Side-chain replacements in a minibinder

The target was Tetracyclin repressor-like C-terminal domain-containing protein, from Actinomycetes.

Target sequence: MTFPEVSTELRQSLERHRFSLRPQPDARPGEEIVGVVLEDGGETFHAGRVDHHLGLWSAFAVVRNTGLFRLDEMGRHESFEDAVLDVLMSFTYVE

Starting binder: SEVEELRRLTREELRRRGISNDLRSQLLQAVVVYIRGLPGSPPGEDLPENPSPEEIAEVGRERAKTDPRFRRIQRAVFREVFYNPERLQ

Here is the predicted structure of the unmutated complex.
Amino acid sequence: MTFPEVSTELRQSLERHRFSLRPQPDARPGEEIVGVVLEDGGETFHAGRVDHHLGLWSAFAVVRNTGLFRLDEMGRHESFEDAVLDVLMSFTYVE
Amino acid sequence: SEVEELRRLTREELRRRGISNDLRSQLLQAVVVYIRGLPGSPPGEDLPENPSPEEIAEVGRERAKTDPRFRRIQRAVFREVFYNPERLQ
């Protein structure tokens, strides 16, 4: 399925940094999931995702915790674009 | 497993795969500006005078856990830098 329209600025910035947004075919009714994906050199890494439920987008980012990568909820947003930015900012801090 | 493979990735490798060092540096500088702009905070109390990138990132991560205003400001700065390529070095 589709996802909300993003600004021209976000679209261009995602491409510049080799990110893309991938709608996930959702197995659960009433939920929308859009992956935030880093593609580089033919390899794909998930930076995180945004989940839409009941009018809010929850941002989940891959973070490092005790030597392991895990997916943590960063925040909830009314704006799809703000949720995507929250994932990207949080991923930028990964050590 | 996939989890074990991600565990071996270093910060530098992840950056080389998609996030420029300039973007991270700009985000880290915004952390410094915010922390040093707080009222009543002398230089060096929360952050050394010449902090390493790792020290800056740690302060930013720890502060964001307890200060939602800080996180909102970081996101706004990130958006400005991320959208605006002339701000990347």
């Amino acid at each position: 399925m589709t996802f909300p329209e993003v600004s021209t600025e976000l679209r261009q910035s995602l491409e510049r940094h080799r990110f893309s947004l991938r709608p996930q075919p959702d197995a659960r009714p009433g939920e929308e999931i859009v992956g935030v994906v880093l593609e580089d050199g033919g390899e794909t890494f998930h930076a995180g995702r945004v989940d839409h439920h009941l009018g809010l987008w929850s941002a989940f980012a891959v973070v490092r915790n005790t030597g392991l990568f895990r997916l943590d909820e960063m925040g909830r947003h009314e704006s799809f674009e703000d949720a995507v930015l929250d994932v990207l900012m949080s991923f930028t801090y990964v050590e | 497993s996939e989890v074990e493979e991600l565990r071996r990735l270093t910060r530098e490798e992840l950056r080389r795969r998609g996030i420029s060092n300039d973007l991270r540096s700009q985000l880290l500088q915004a952390v410094v500006v915010y922390i040093r702009g707080l009222p009543g905070s002398p230089p060096g109390e929360d952050l050394p005078e010449n902090p390493s990138p790792e020290e800056i990132a740690e302060v930013g991560r720890e502060r964001a856990k307890t200060d939602p205003r800080f996180r909102r400001i970081q996101r706004a700065v990130f958006r400005e830098v991320f959208y605006n390529p002339e701000r990347l070095q």

Every structure and effect described here came from prediction rather than measurement.

1. The L27F variant was predicted to bind more strongly than the starting binder. In helix 2, both side chains lay against target M89, T92 and Y93, and the larger ring perhaps filled that mostly nonpolar patch better. Binder R24 also gained a hydrogen bond to the backbone of target T92. This became the working design.

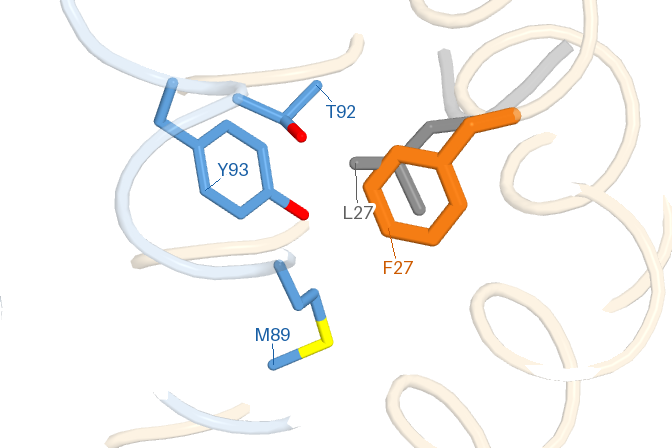
L27F, with the old side chain in gray, the new one in orange, and target M89, T92 and Y93 in blue. Only one of the repeated predictions is pictured each time, with dashes for its possible hydrogen bonds; the discussion ignores those that don't recur across predictions.

2. The expected effect of L28P was weaker binding. This helix 2 leucine had only grazed target Y93, yet the variant could not be placed reliably on the target. Proline can strain a helix, but the contacts established no cause. Leucine stayed.

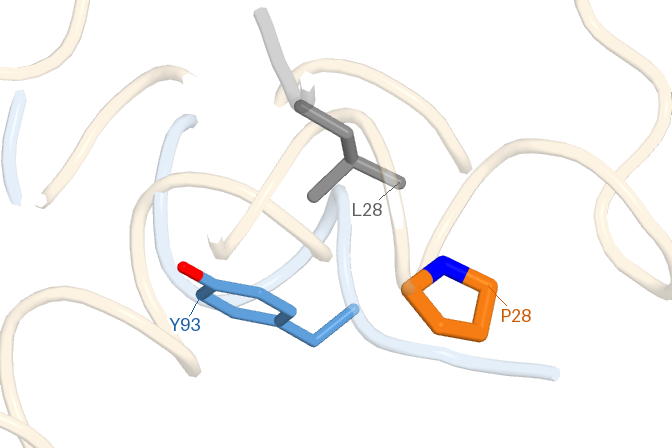
L28P near target Y93, with the variant overlaid on the earlier pose.

3. The thing to know about E2F was that it left the modelled interaction about the same. The helix 1 glutamate had no stable partner, and phenylalanine merely brushed target H46. A new salt bridge from binder R24 to target E95 brought no evident benefit, and the replacement was dropped.

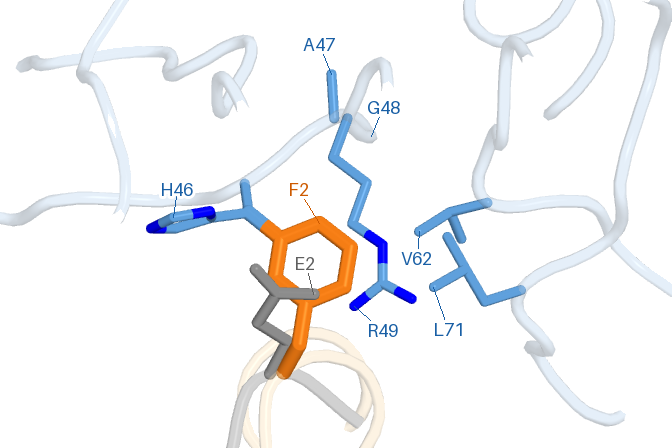
E2F with target H46 and its neighbours.

4. In terms of predicted binding, Y34I was an improvement, and it was kept. Neither residue at this helix 2 position held a target contact, so the effect was presumably indirect. Binder V31 now met target Y93, and binder R79 formed a salt bridge with target E81. Binder F78 traded target L85 for T92, while binder R75 stopped packing against target H77 and D86.

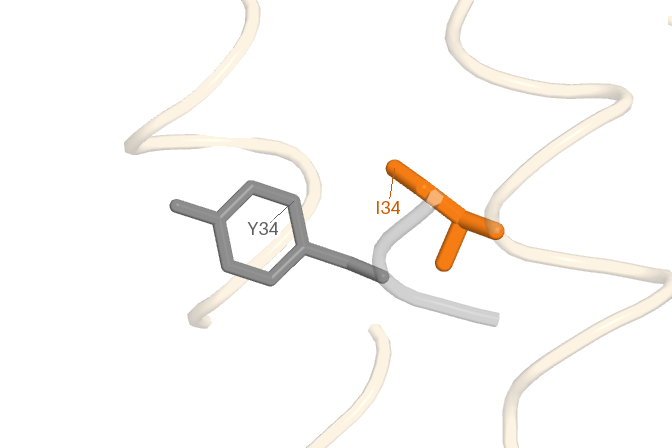
Y34I, with no target residue near enough to draw.

5. With L23Y and F27Y, both in helix 2, interaction was predicted to be disfavoured. Position 23 kept target H17 and added F19, while position 27 kept target M89 and T92 but lost Y93. The binder shifted, and its L28 and V31 also left target Y93. A hydroxyl may have suited that patch poorly, but either replacement could have been responsible. Neither was kept.

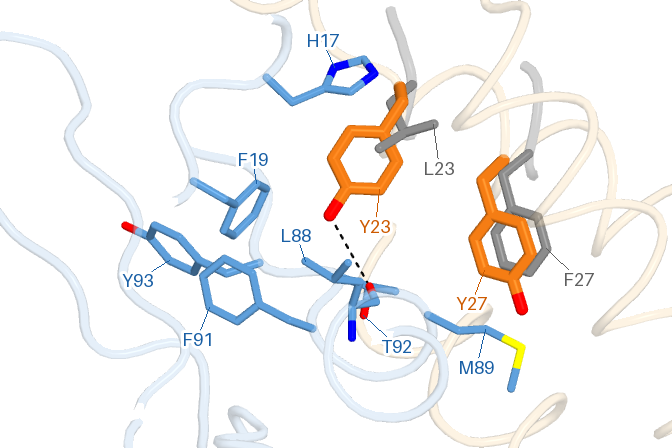
L23Y and F27Y with target H17, F19, M89, T92 and Y93.

6. When L28P was applied again, now with I34 in the binder, computed binding fell sharply. Leucine had rested against target Y93, whereas proline found no lasting partner. The binder moved, and its R24 and F27 both lost target T92, suggesting that helix 2 had loosened its hold despite new contacts elsewhere. The working design stood.

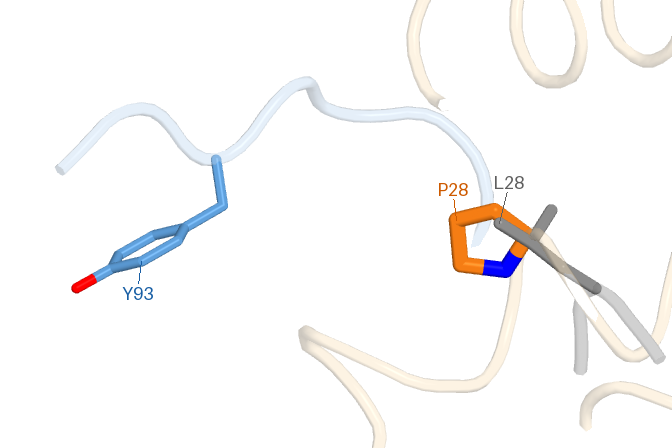
L28P beside target Y93.

7. The variant combining R7L, L28P and V81L was predicted to bind more strongly, and all three were carried forward. Position 7, in helix 1, had no stable contact before or after, and position 28 again lost target Y93. In helix 4, L81 lightly touched target H17, where valine had no partner. As the binder shifted, its F82 reached target L10, and its R24 and R75 formed salt bridges with target D40 and D82, respectively. Proline's effect apparently depended on its companions, though their contributions could not be separated.

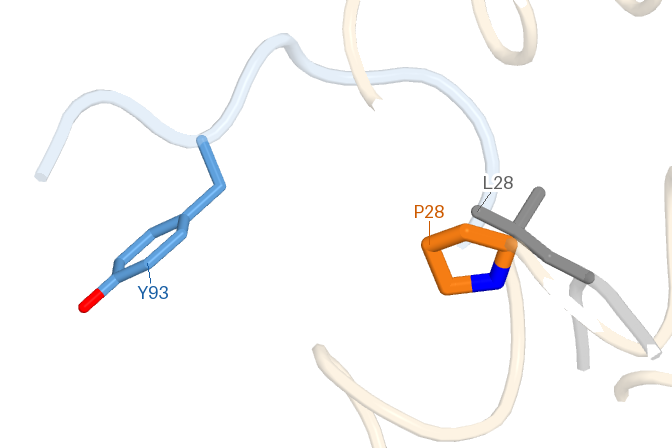
L28P beside target Y93.

8. The expected effect of L23M with F78I was weaker binding, and both were discarded. Methionine extended position 23 from target H17 to F19 and L88. In helix 4, however, F78 had spanned target L85, L88 and M89, and isoleucine reached only M89. Losing that hydrophobic coverage may have outweighed the additions.

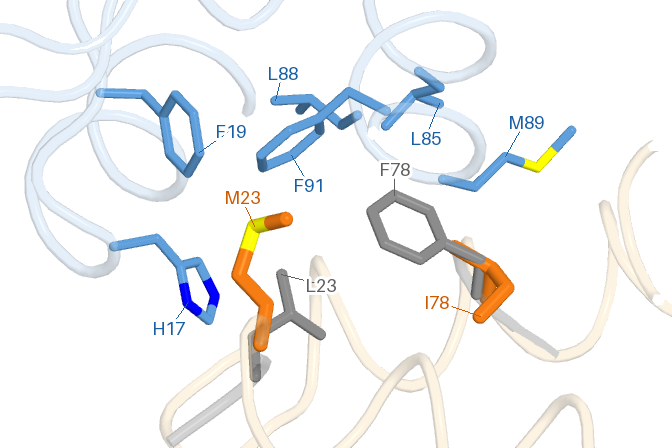
L23M and F78I with target H17, F19, L85, L88 and M89.

9. The thing to know about R75L, F78L and F82W, all in helix 4, was that together they greatly weakened the modelled interaction. L75 could not preserve arginine's salt bridges to target D82 and D86, and L78 lost target L85 and L88. W82 retained phenylalanine's contacts and added target F19. The lost charge pairing and packing probably dominated, and none of the replacements was kept.

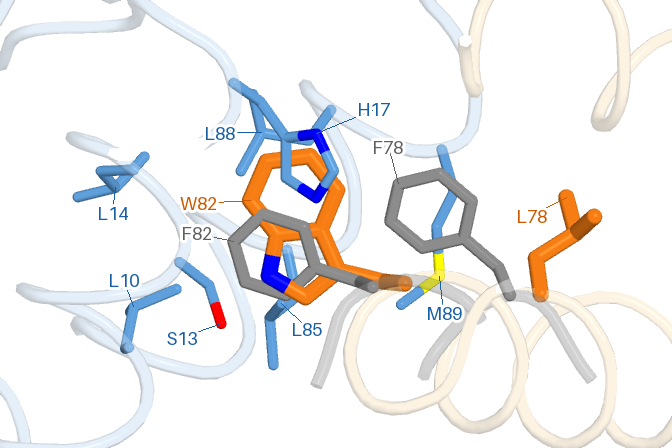
F78L and F82W with target L10, L14, H17, L85, L88 and M89.

10. In terms of predicted binding, the combination of L23V, R75E and R79P was a large step backward and was dropped. Binder L23 had touched target H17, and the arginines had paired with target E81, D82 and D86. No reliable placement emerged for the variant, so charge repulsion from binder E75 and distortion of helix 4 by proline remained only plausible explanations.

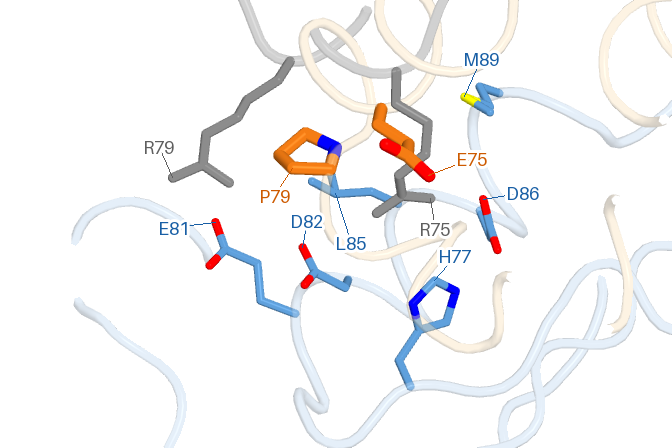
R75E and R79P overlaid on the earlier pose, near target E81, D82 and D86.

11. Under S52T, the computed interaction was essentially unaffected. Neither of these small polar side chains engaged the target from this loop position. Binder R24 gained a salt bridge to target E95, again without evident benefit, and serine stayed.

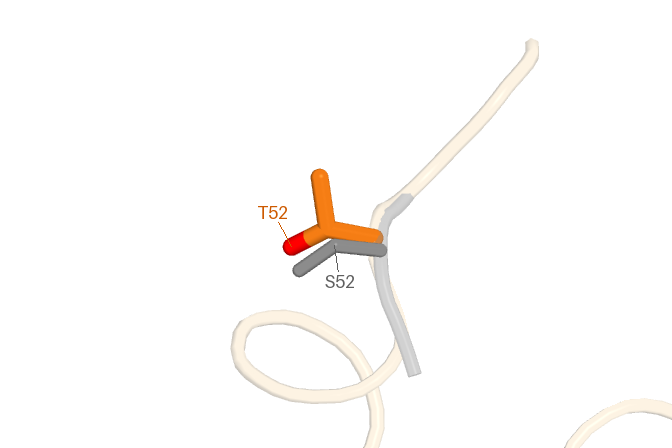
S52T, with no target residue near enough to draw.

12. When Y83R was applied to helix 4, predicted binding dropped steeply. Tyrosine had lain against target E9, L10 and S13 and hydrogen-bonded to E81. Arginine formed salt bridges with target E9 and E81 but gave up that packing, and binder R79 lost its own bridge to target E81. Complementary charge seemed a poor substitute for the ring, so tyrosine remained.

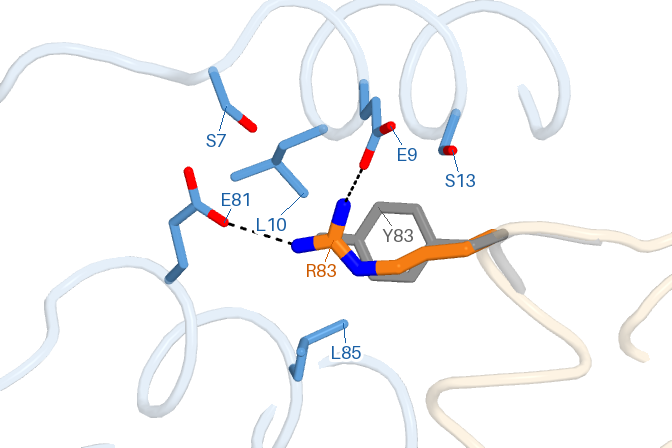
Y83R with target E9, L10, S13 and E81.

13. The F78I variant was predicted to bind more weakly than the working design and was set aside. Position 78 again kept target M89 while losing L85 and L88, and binder R71 lost its salt bridge to target D86. Made alone, this replacement supported the inference that a smaller aliphatic side chain could not cover the patch as phenylalanine did.

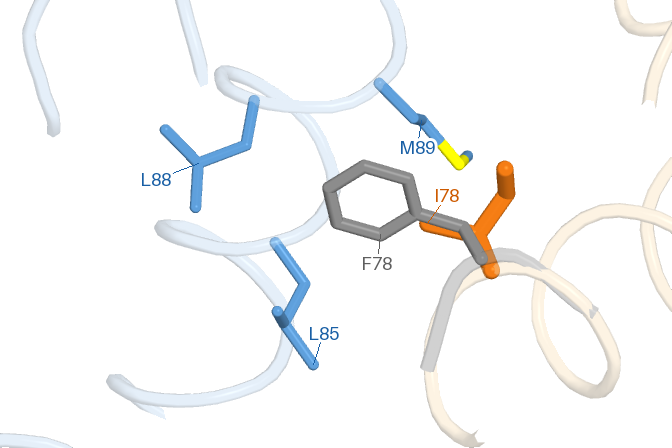
F78I with target L85, L88 and M89.

14. The expected effect of G37H with G60A was stronger binding, and both entered the working design. Neither glycine had held a target contact. H37, in helix 2, still made none, while A60, in helix 3, just grazed target Y93. Binder P28 settled against target T92 and Y93, and binder R24 exchanged its bridge to target D40 for a hydrogen bond to the backbone of target V94. Replacing flexible glycines may have steadied the helices, though neither replacement was tested alone.

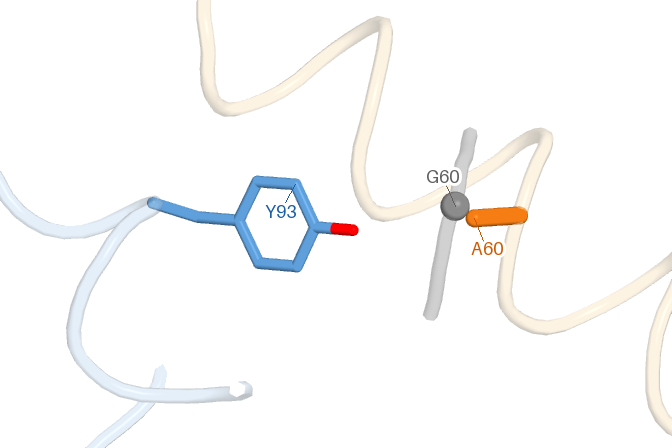
G60A beside target Y93.

15. The thing to know about Q26F, P28L and E45Y was that together they hardly changed the modelled interaction. Position 26, in helix 2, and position 45, in a loop, remained without stable partners. The restored leucine kept target Y93 but lost T92, while binder R24 rearranged its hydrogen bonds to the target backbone. Gains and losses may have cancelled, and the working design stood.

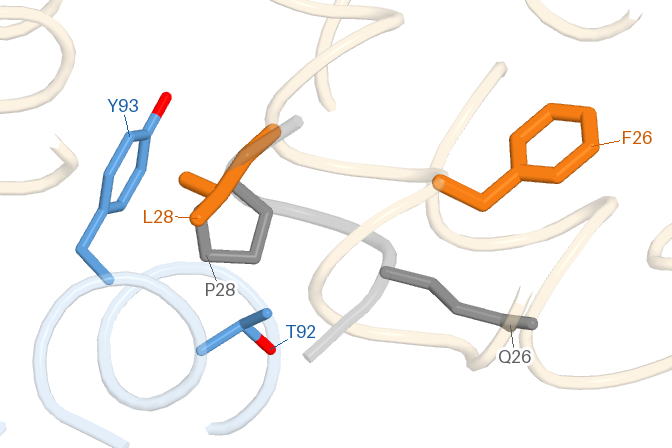
P28L and Q26F with target T92 and Y93.

16. In terms of predicted binding, R24N with E86Q was a step backward, and neither was kept. In helix 2, arginine had lain against target L38, F91 and T92 and hydrogen-bonded to the backbone of V94. The shorter asparagine only skimmed target T92 and E95. Loop position 86 lost just a faint contact with target R16, making R24N the likelier cause, though it was not isolated.

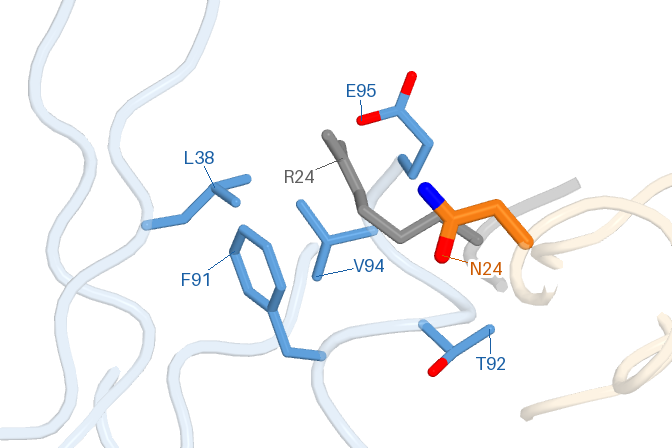
R24N with target L38, F91, T92, V94 and E95.

The best design overall was variant 14, carrying R7L, L27F, L28P, Y34I, G37H, G60A and V81L. It was predicted to bind far better than the starting binder, with a confidently modelled interface.

Final binder: SEVEELLRLTREELRRRGISNDLRSQFPQAVVVIIRHLPGSPPGEDLPENPSPEEIAEVARERAKTDPRFRRIQRAVFRELFYNPERLQ

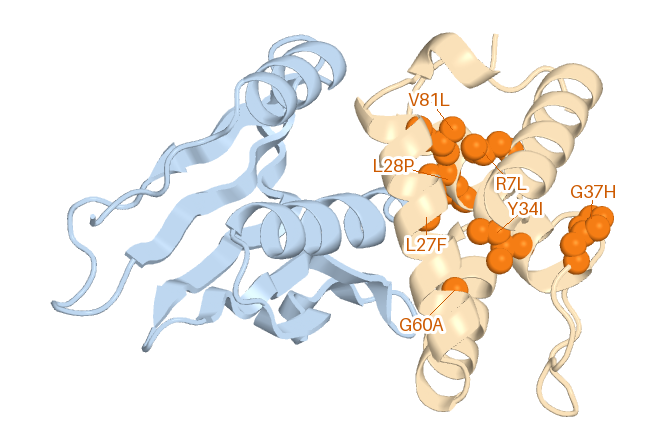
The final complex, with the target in pale blue, the binder in pale orange, and side chains that differ from the start as orange spheres.

The predictions favoured a binder whose helix 4 combined aromatic packing with positive charge. Binder F78 covered target L85, L88 and M89, and binder F82 sat among target L10, L14, H17 and their neighbours. Binder Y83 supplied both a ring for packing and a hydrogen bond to target E81. Arginines at binder positions 71, 75 and 79 matched the acidic patch of target E81, D82 and D86.

In helix 2, the predictions favoured phenylalanine at 27 against target M89 and T92 and, less certainly, a long arginine at 24. The binder's nonpolar P28, V31, P53, I56 and A57 gathered around target Y93. Replacements with little direct contact also helped, perhaps by adjusting how the helices sat.

The predictions disfavoured a smaller aliphatic residue at binder position 78, arginine at 83, paired tyrosines at 23 and 27, and combinations that removed the arginines at 24, 75 or 79. Proline at 28 hurt when introduced alone and was favoured only when it arrived with R7L and V81L.